# Fitting a nanobody to ApaG

An arginine sits in a loop on the surface of ApaG, a protein from Plesiomonas. Its long, positively charged side chain offers both hydrogen bonds and a hydrocarbon stem to lean on. Beside it run strands rich in valine and threonine, and together they form the site for a nanobody.

Target: MQEPTEQARVAVSVEVQPAYVEAQSAPELARFVFTYTVTLHNQSALTLQLRRRYWLLTDANGQQTDIEGEGVVGEQPVLAPGSCYRYTSGTVLPTPVGTLQGHYLMSTPDGHTYQVPIPVFRLAIPHLIQ

Starting nanobody: QVQLQESGGGLVQPGGSLRLSCAASGSIFSILSMGWYRQAPGKQRELVAAILSSGTTGYADSVKGRFTISRDNAKNTVYLQMNSLKPEDTAVYYCTALRAADLGVYWGQGTQVTVSS

Predicted complex (target, then binder):
Amino acid sequence: MQEPTEQARVAVSVEVQPAYVEAQSAPELARFVFTYTVTLHNQSALTLQLRRRYWLLTDANGQQTDIEGEGVVGEQPVLAPGSCYRYTSGTVLPTPVGTLQGHYLMSTPDGHTYQVPIPVFRLAIPHLIQ
Amino acid sequence: QVQLQESGGGLVQPGGSLRLSCAASGSIFSILSMGWYRQAPGKQRELVAAILSSGTTGYADSVKGRFTISRDNAKNTVYLQMNSLKPEDTAVYYCTALRAADLGVYWGQGTQVTVSS
């Protein structure tokens, strides 16, 4: 019996919807606040528990910040086959545009682990001319 | 939740200096930004300095070059060094924190700064 490698794909889709939060931003002080709403859809036959998150935040000057921790929003959700999980969190940039990308570490009950990639997405204030 | 405790306010002559401190405690994980607002009598609050989780700082034009915000991550404390103080800087100064998880803005009780002419 072959174990999936850490880089082996598991059928979990990740969709992200970012939004600018004007009320908590202060452009004059180089503070640009965003939310991101993540929808995870477990399209595999495995029961998967989200264990850790890893994010790479890149601002318009190329400055990168690593963000990692256990779970998401204080939870380590268990996704049954075919189930979805959605959450919203925030981030801050010193520039009006940047990107987020990363991965989740998920596990099965028997202890096998999988990395689930988060495709890169743009954070930008409204009306930004690219 | 997050509790913020300011200290370091007081009475100072024009041209003098003060250093404000703000210690954060409680559920302090994932703080995106800390900063200082001030409110003079009869005026609206204004954000005068902020420091992002990345370490990047920003200042209101009225305090640039005179105020410096810094952070000691080991103590979960931010500082506002205020130099070349003017009577216009007289206000209650509030420490704030923005948390990622709930996008909540948390406030200290405030510390009075009085610059007497």
């Amino acid at each position: 019996m072959q174990e999936p490698t850490e880089q082996a794909r598991v059928a979990v889709s990740v969709e992200v919807q970012p939004a600018y939060v004007e009320a908590q931003s202060a452009p004059e002080l180089a503070r640009f606040v965003f939310t991101y709403t993540v929808t995870l859809h477990n399209q595999s036959a495995l029961t998967l528990q989200l264990r850790r998150r890893y994010w790479l935040l890149t601002d318009a000057n190329g400055q990168q910040t690593d963000i990692e921790g256990e779970g998401v929003v204080g939870e380590q959700p268990v996704l049954a086959p075919g189930s979805c999980y959605r959450y919203t969190s925030g981030t801050v940039l010193p520039t009006p545009v940047g990107t987020l990308q990363g991965h989740y570490l998920m596990s099965t009950p028997d202890g096998h682990t999988y990395q689930v990639p988060i495709p890169v997405f743009r954070l930008a204030i409204p009306h930004l001319i690219q | 939740q997050v509790q913020l405790q300011e200290s370091g306010g007081g009475l100072v002559q024009p041209g003098g200096s003060l250093r404000l401190s703000c210690a954060a405690s409680g559920s302090i994980f994932s703080i995106l930004s800390m900063g200082w607002y001030r409110q003079a009598p009869g005026k609206q609050r204004e954000l005068v300095a902020a420091i992002l989780s990345s370490g990047t700082t920003g200042y209101a034009d009225s305090v640039k070059g005179r105020f410096t915000i810094s952070r000691d991550n080991a103590k979960n404390t931010v500082y506002l060094q205020m130099n070349s103080l003017k009577p216009e800087d007289t206000a209650v100064y509030y420490c704030t924190a923005l948390r990622a998880a709930d996008l909540g803005v948390y406030w200290g009780q405030g510390t009075q700064v009085t610059v007497s002419s």

All structures and binding outcomes here come from computation, and none from experiment. Residues are numbered sequentially along each chain, without an antibody numbering scheme.

At the start, the nanobody's CDR1 loop lies against the target's G90 to V92 strand and hydrogen-bonds to that arginine, R31. CDR2 covers the target's V92 and P94, CDR3 reaches its Q24, V33, T35 and G90, and framework residue L47 rests on its L29. Each variant changes the incumbent, the best design so far, and is judged against it.

## 1. What do two small changes in CDR2 do?

The changes are S to A at position 53 and G to S at position 58. The old residues only graze the target's V92 and L29, respectively.

Result: The pair is predicted to be very harmful, and no reliable pose emerges. Such light contacts do not explain the loss, though glycine may allow a fit or backbone shape that serine cannot.

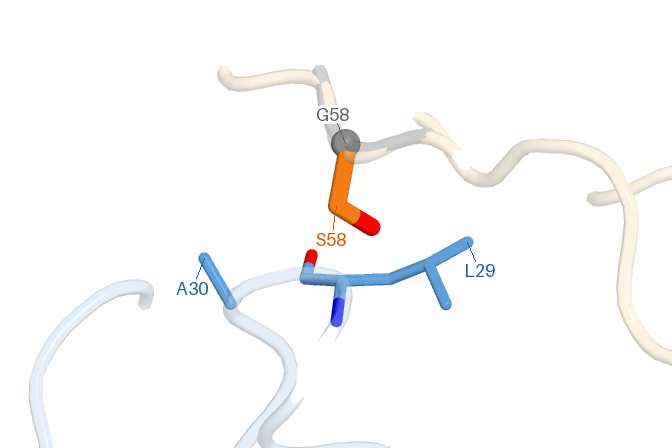
G to S at position 58 near the target's L29 and A30, overlaid on the incumbent's pose, with the old residue gray, the new one orange and the target's residues blue. Only one of the repeated predictions is pictured each time, with dashes for its possible hydrogen bonds; the text goes by what most predictions agree on, which may be fewer bonds.

## 2. How do leucine and lysine fare beside the strands?

This variant makes S to L at position 54 and A to K at position 100. The binder's S54 brushes the target's T65, while its A100 forms a backbone-to-backbone hydrogen bond with the target's G90.

Result: Predicted affinity is far lower, with no dependable placement. Lysine has the same backbone groups as alanine, but its long side chain may crowd this close approach.

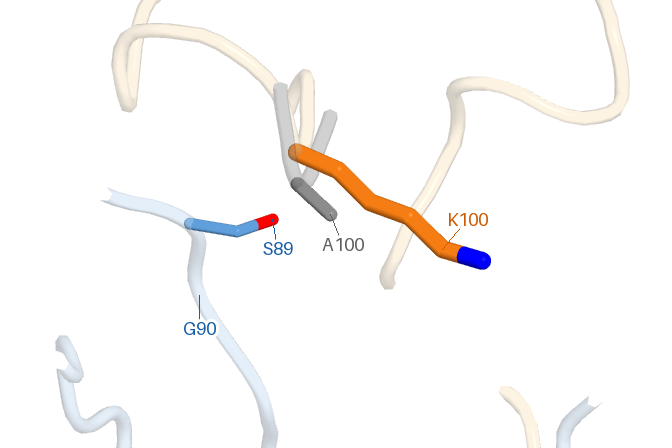
A to K at position 100, overlaid on the incumbent's pose near the target's S89 and G90.

## 3. What about larger side chains in CDR3?

Here we have Y to F at position 59, A to Q at position 100 and L to Y at position 103. The binder's Y59 skims the target's E28 and L29, and A100 bonds to the target's G90. L103 packs against the target's T35 and hydrogen-bonds through its backbone to Q24.

Result: The variant is predicted to bind much worse, and its position is uncertain. Enlarging both CDR3 residues could disturb their backbone bonds.

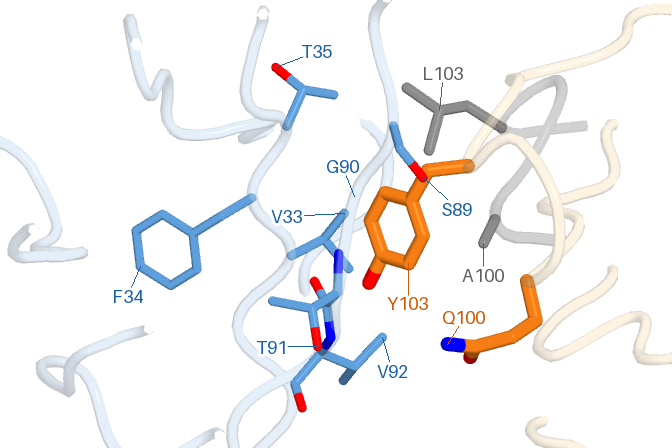
L to Y at position 103 and A to Q at position 100, with the target's V33 to T35 and S89 to V92.

## 4. How does CDR2 respond to more bulk?

The changes are T to Y at position 56 and G to L at position 58. The threonine rests on the target's P94, and the glycine lies lightly against its L29.

Result: Predicted affinity falls steeply, leaving no trustworthy pose. Aromatic rings often stack well on proline, but either new side chain may need more room than is available.

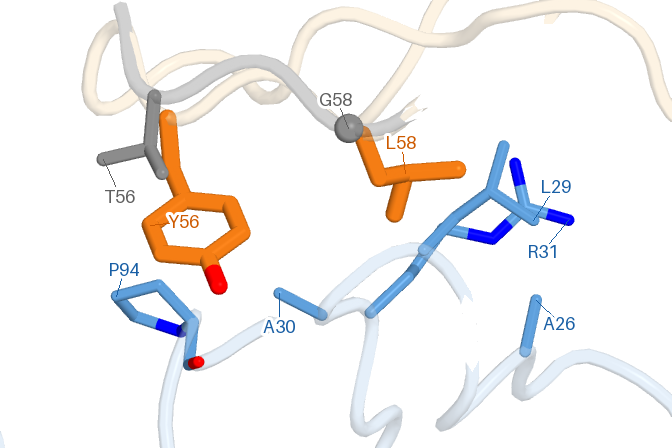
G to L at position 58 and T to Y at position 56, overlaid on the incumbent's pose near the target's L29, R31 and P94.

## 5. What happens when two leucines become aromatic?

This variant combines L to F at position 32, Y to D at position 59 and L to Y at position 103. The binder's L32 covers the target's G90, T91 and V92. Y59 grazes the target's E28 and L29, and L103 meets its T35 and Q24.

Result: These changes are predicted to be strongly harmful, with no settled complex. Flat rings may fit poorly where leucines sat, and aspartate could be repelled by the target's E28.

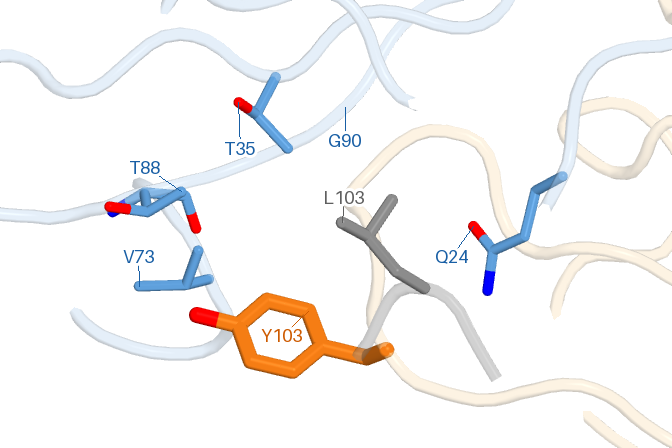
L to Y at position 103, overlaid on the incumbent's pose near the target's Q24, T35 and G90.

## 6. What does tryptophan do beside the arginine?

The changes are S to W at position 33, L to W at position 52 and S to N at position 53. The binder's S33 hydrogen-bonds to the target's R31, L52 packs against its R31, V92 and P94, and S53 brushes its V92.

Result: Binding is predicted to be far worse, and the pose is unresolved. Tryptophan can stack on arginine, but two probably overfill this spot, and the serine's hydroxyl is gone.

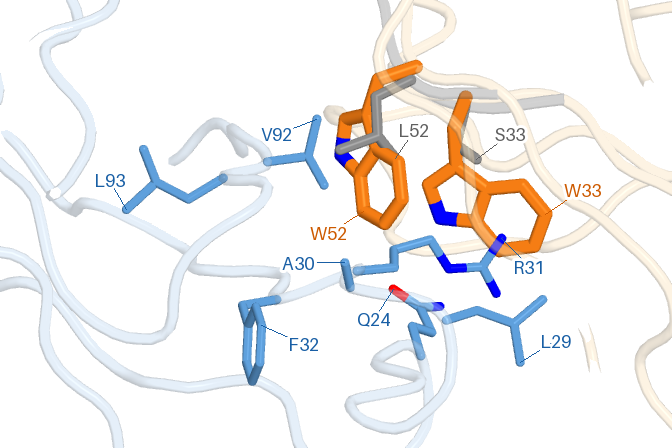
L to W at position 52 and S to W at position 33, overlaid on the incumbent's pose around the target's R31 and V92.

## 7. What if the packing residues change shape?

We test L to P at position 32, L to T at position 52 and T to I at position 56. Between them, the old residues cover the target's G90 to V92, R31 and P94.

Result: Predicted affinity is much lower, without a credible pose. Proline and threonine reach less far than leucine and may leave the target's V92 poorly covered.

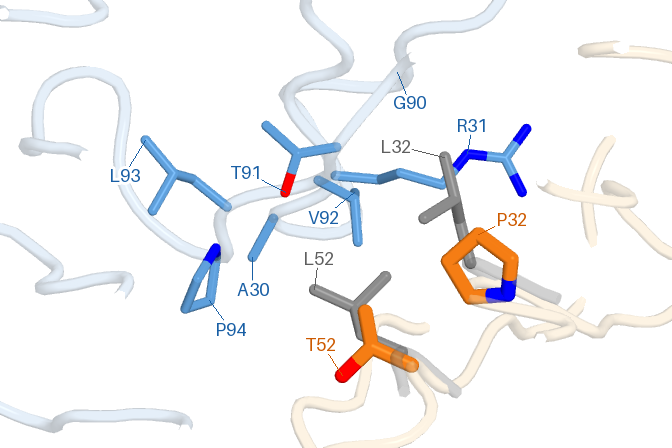
L to T at position 52 and L to P at position 32, overlaid on the incumbent's pose near the target's R31 and G90 to P94.

## 8. What if one site shrinks and another grows?

The changes are L to S at position 32 and G to F at position 58. The leucine lies across the target's G90 to V92, while the glycine just reaches its L29.

Result: The combination is predicted to be very harmful, and the nanobody cannot be placed reliably. Serine gives up hydrophobic surface, while phenylalanine may run into the target's loop.

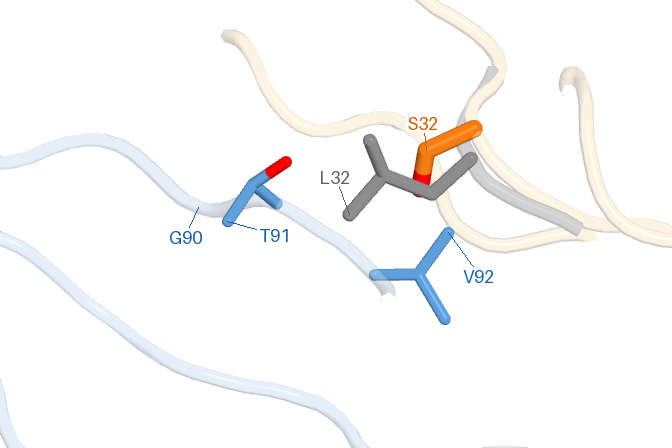
L to S at position 32, overlaid on the incumbent's pose beside the target's G90, T91 and V92.

## 9. What do charged side chains do at the edges?

This variant makes S to R at position 53 and A to E at position 101. The serine barely reaches the target's V92, and the alanine skims its T88 and S89.

Result: Predicted affinity is higher, and this becomes the incumbent. The binder's new R53 packs against the target's I67 and hydrogen-bonds to T91, while E101 lies against the target's V73. The binder's L103 also gains contact with the target's V21 and V33. Long side chains can bury their stems while leaving their charges in water, which may explain the gain, though neither change is tested alone.

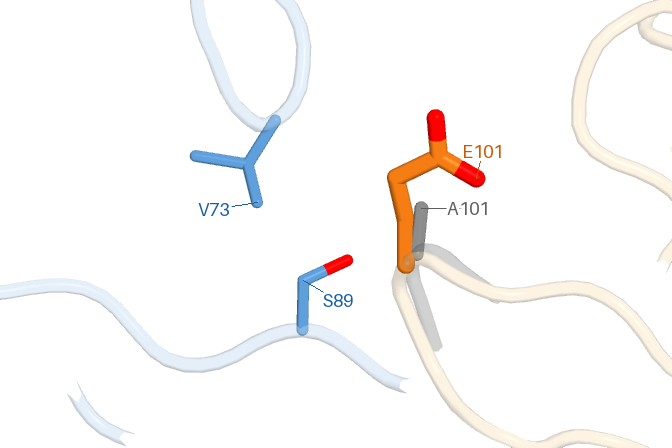
A to E at position 101, with the target's V73 and S89.

## 10. How do arginine and threonine fare on either flank?

The changes are G to R at position 58 and L to T at position 103. The glycine grazes the target's L29. The leucine now packs against the target's V21, V33 and T35, keeping its backbone bond to Q24.

Result: The variant is predicted to bind far worse, with no convincing pose. Threonine may be too short for that patch, and position 58 again gains a side chain it may not accommodate.

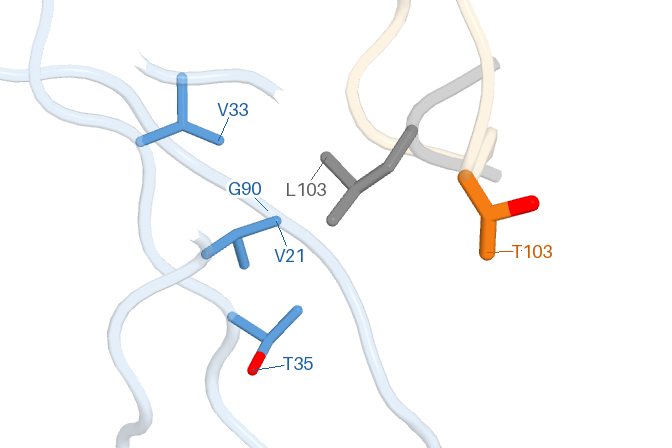
L to T at position 103, overlaid on the incumbent's pose near the target's V21, V33 and T35.

## 11. What do a lost ring and a shifted branch do?

We test F to S at position 29 and L to I at position 98. The binder's F29 has no consistent contact with the target, while L98 packs against the target's Q24 and V33.

Result: The pair is predicted to be helpful, and both changes carry forward. The binder's S29 stays clear of the target, and I98 only brushes the target's Q24 and R31. The binder's A100 gains a backbone hydrogen bond to the target's S89. The loops may settle more favorably, but the changed residues' own contacts do not explain the gain.

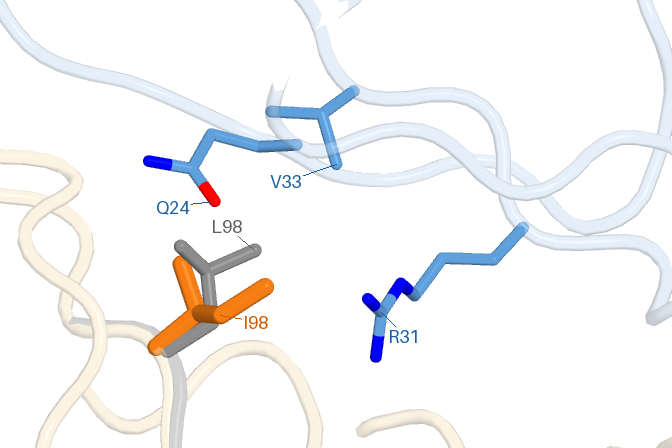
L to I at position 98, with the target's Q24, R31 and V33.

## 12. What about polar residues near the center?

The changes are L to Q at position 52, I to E at position 98 and E to R at position 101. The binder's L52 packs against the target's R31, V92 and P94, I98 skims its Q24 and R31, and E101 rests on its V73.

Result: Predicted affinity is far lower, and no clear pose remains. Glutamate could pair with the target's R31, but burying polar groups in place of hydrocarbon may cost more than that returns.

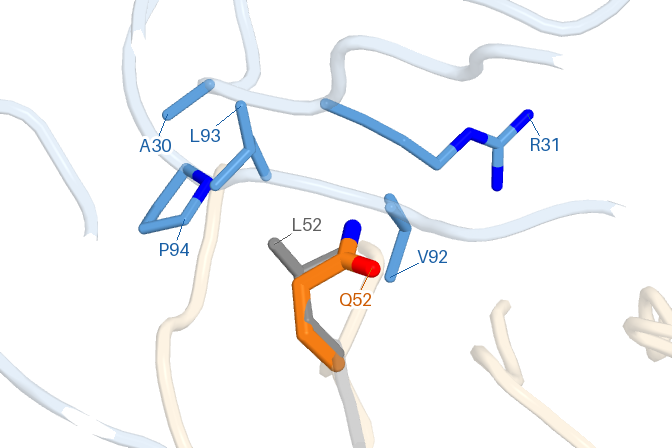
L to Q at position 52, overlaid on the incumbent's pose near the target's R31, V92 and P94.

## 13. What happens with leucine restored and an acid nearby?

This variant makes I to L at position 98 and V to E at position 105. Both old residues lightly touch the target's Q24, and the isoleucine also brushes its R31.

Result: Binding is predicted to be worse, so the incumbent stays. The binder's L98 packs against the target's V33 again, and E105 forms a salt bridge with the target's R31. An exposed salt bridge may earn little against competing water, and leucine may suit the loop less well than isoleucine.

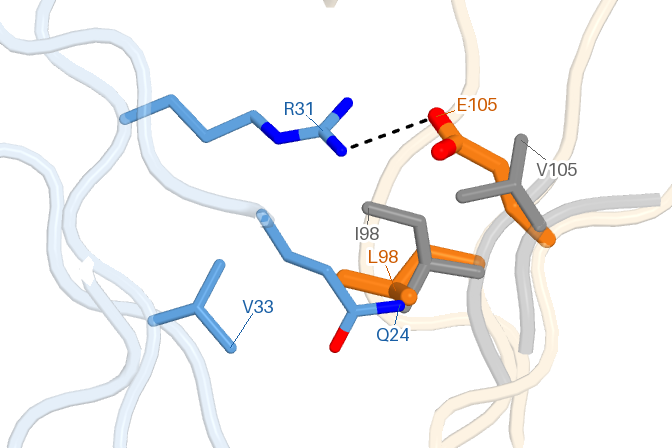
I to L at position 98 and V to E at position 105, with the target's Q24, R31 and V33.

## 14. How does that acid fare alongside a serine–threonine swap?

The changes are S to T at position 54, T to S at position 56 and V to E at position 105. The old residues respectively graze the target's T65, pack against its P94 and graze its Q24.

Result: The variant is predicted to bind better and becomes the incumbent. The binder's T54 lightly touches the target's L57, Q63, T65, V92 and P94, so its extra methyl may fill a shallow hollow. S56 keeps the contact with P94. The binder's E105 only brushes the target's Q24 and R31, without a salt bridge, while I98 now packs against Q24. Since E105 appears in both this variant and the previous one, the accompanying changes probably make the difference.

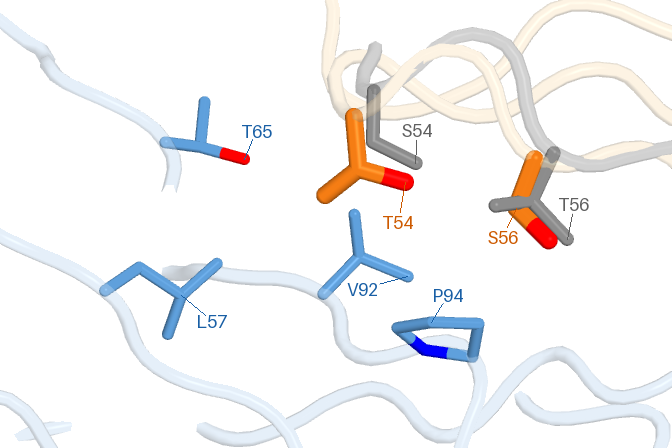
S to T at position 54 and T to S at position 56, with the target's L57, T65, V92 and P94.

## 15. What if one hydroxyl goes and another arrives?

We test Y to F at position 59 and I to S at position 98. The tyrosine skims the target's E28 and L29, and the isoleucine packs against its Q24 and R31.

Result: The changes are predicted to be very harmful, leaving the pose in doubt. Serine may leave a gap beside the arginine, though the tyrosine's hydroxyl could also matter, since every variant lacking it has fared badly.

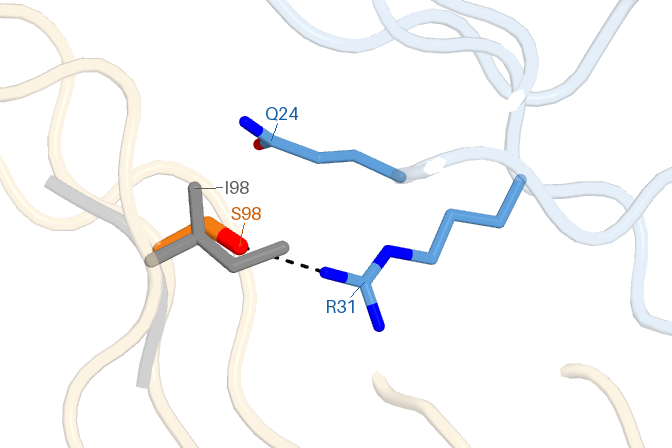
I to S at position 98, with the target's Q24 and R31.

## 16. How does tyrosine fare over the strand?

The changes are L to Y at position 32, L to Y at position 52 and A to S at position 100. The leucines cover the target's G90 to V92, R31 and P94, and the alanine's backbone bonds to its G90.

Result: Predicted affinity is much lower, with no secure placement. Larger and smaller replacements for these leucines have now fared badly, always alongside other changes, which suggests a close fit of shape.

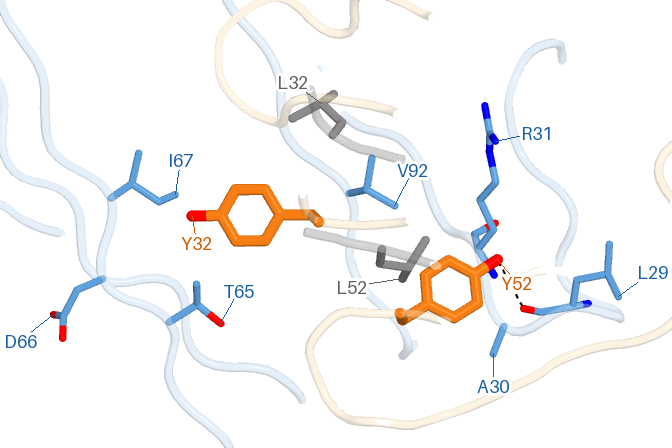
L to Y at positions 52 and 32, with the target's R31, I67 and V92.

## What this target wants

The best design is variant 14, which carries the changes from variants 9, 11 and 14. It is predicted to bind far better than the starting nanobody, with a confidently modelled interface.

Final nanobody: QVQLQESGGGLVQPGGSLRLSCAASGSISSILSMGWYRQAPGKQRELVAAILRTGSTGYADSVKGRFTISRDNAKNTVYLQMNSLKPEDTAVYYCTAIRAEDLGEYWGQGTQVTVSS

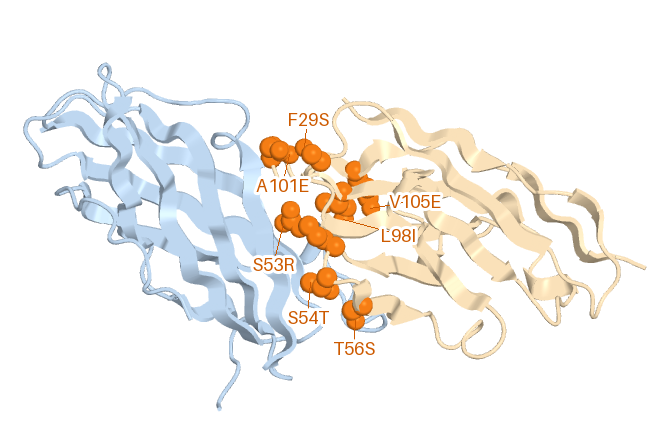
The final complex, with the target pale blue, the binder pale orange and side chains that differ from the start as orange spheres.

The predictions favor keeping leucine at binder positions 32, 52 and 103, covering the target's G90 to V92 strand, its R31 and P94, and its V21, V33 and T35. They favor a small A100, whose backbone bonds to the target's G90. Around the target's R31, the preferred design holds a hydrogen bond from S33 and hydrophobic packing from I98, with L47 resting on the target's L29.

The edges appear more adaptable. The binder's long R53 and E101 reach the target's I67 and V73, while compact T54 and S56 sit by its P94.

The predictions disfavor aromatic or shorter replacements for the three leucines, polar residues at 98, anything larger at 100, and replacing the binder's G58 or Y59. A salt bridge to the target's R31 is no guarantee of higher predicted affinity. Because every variant combines changes, these preferences are inferred from patterns, and no single change is isolated.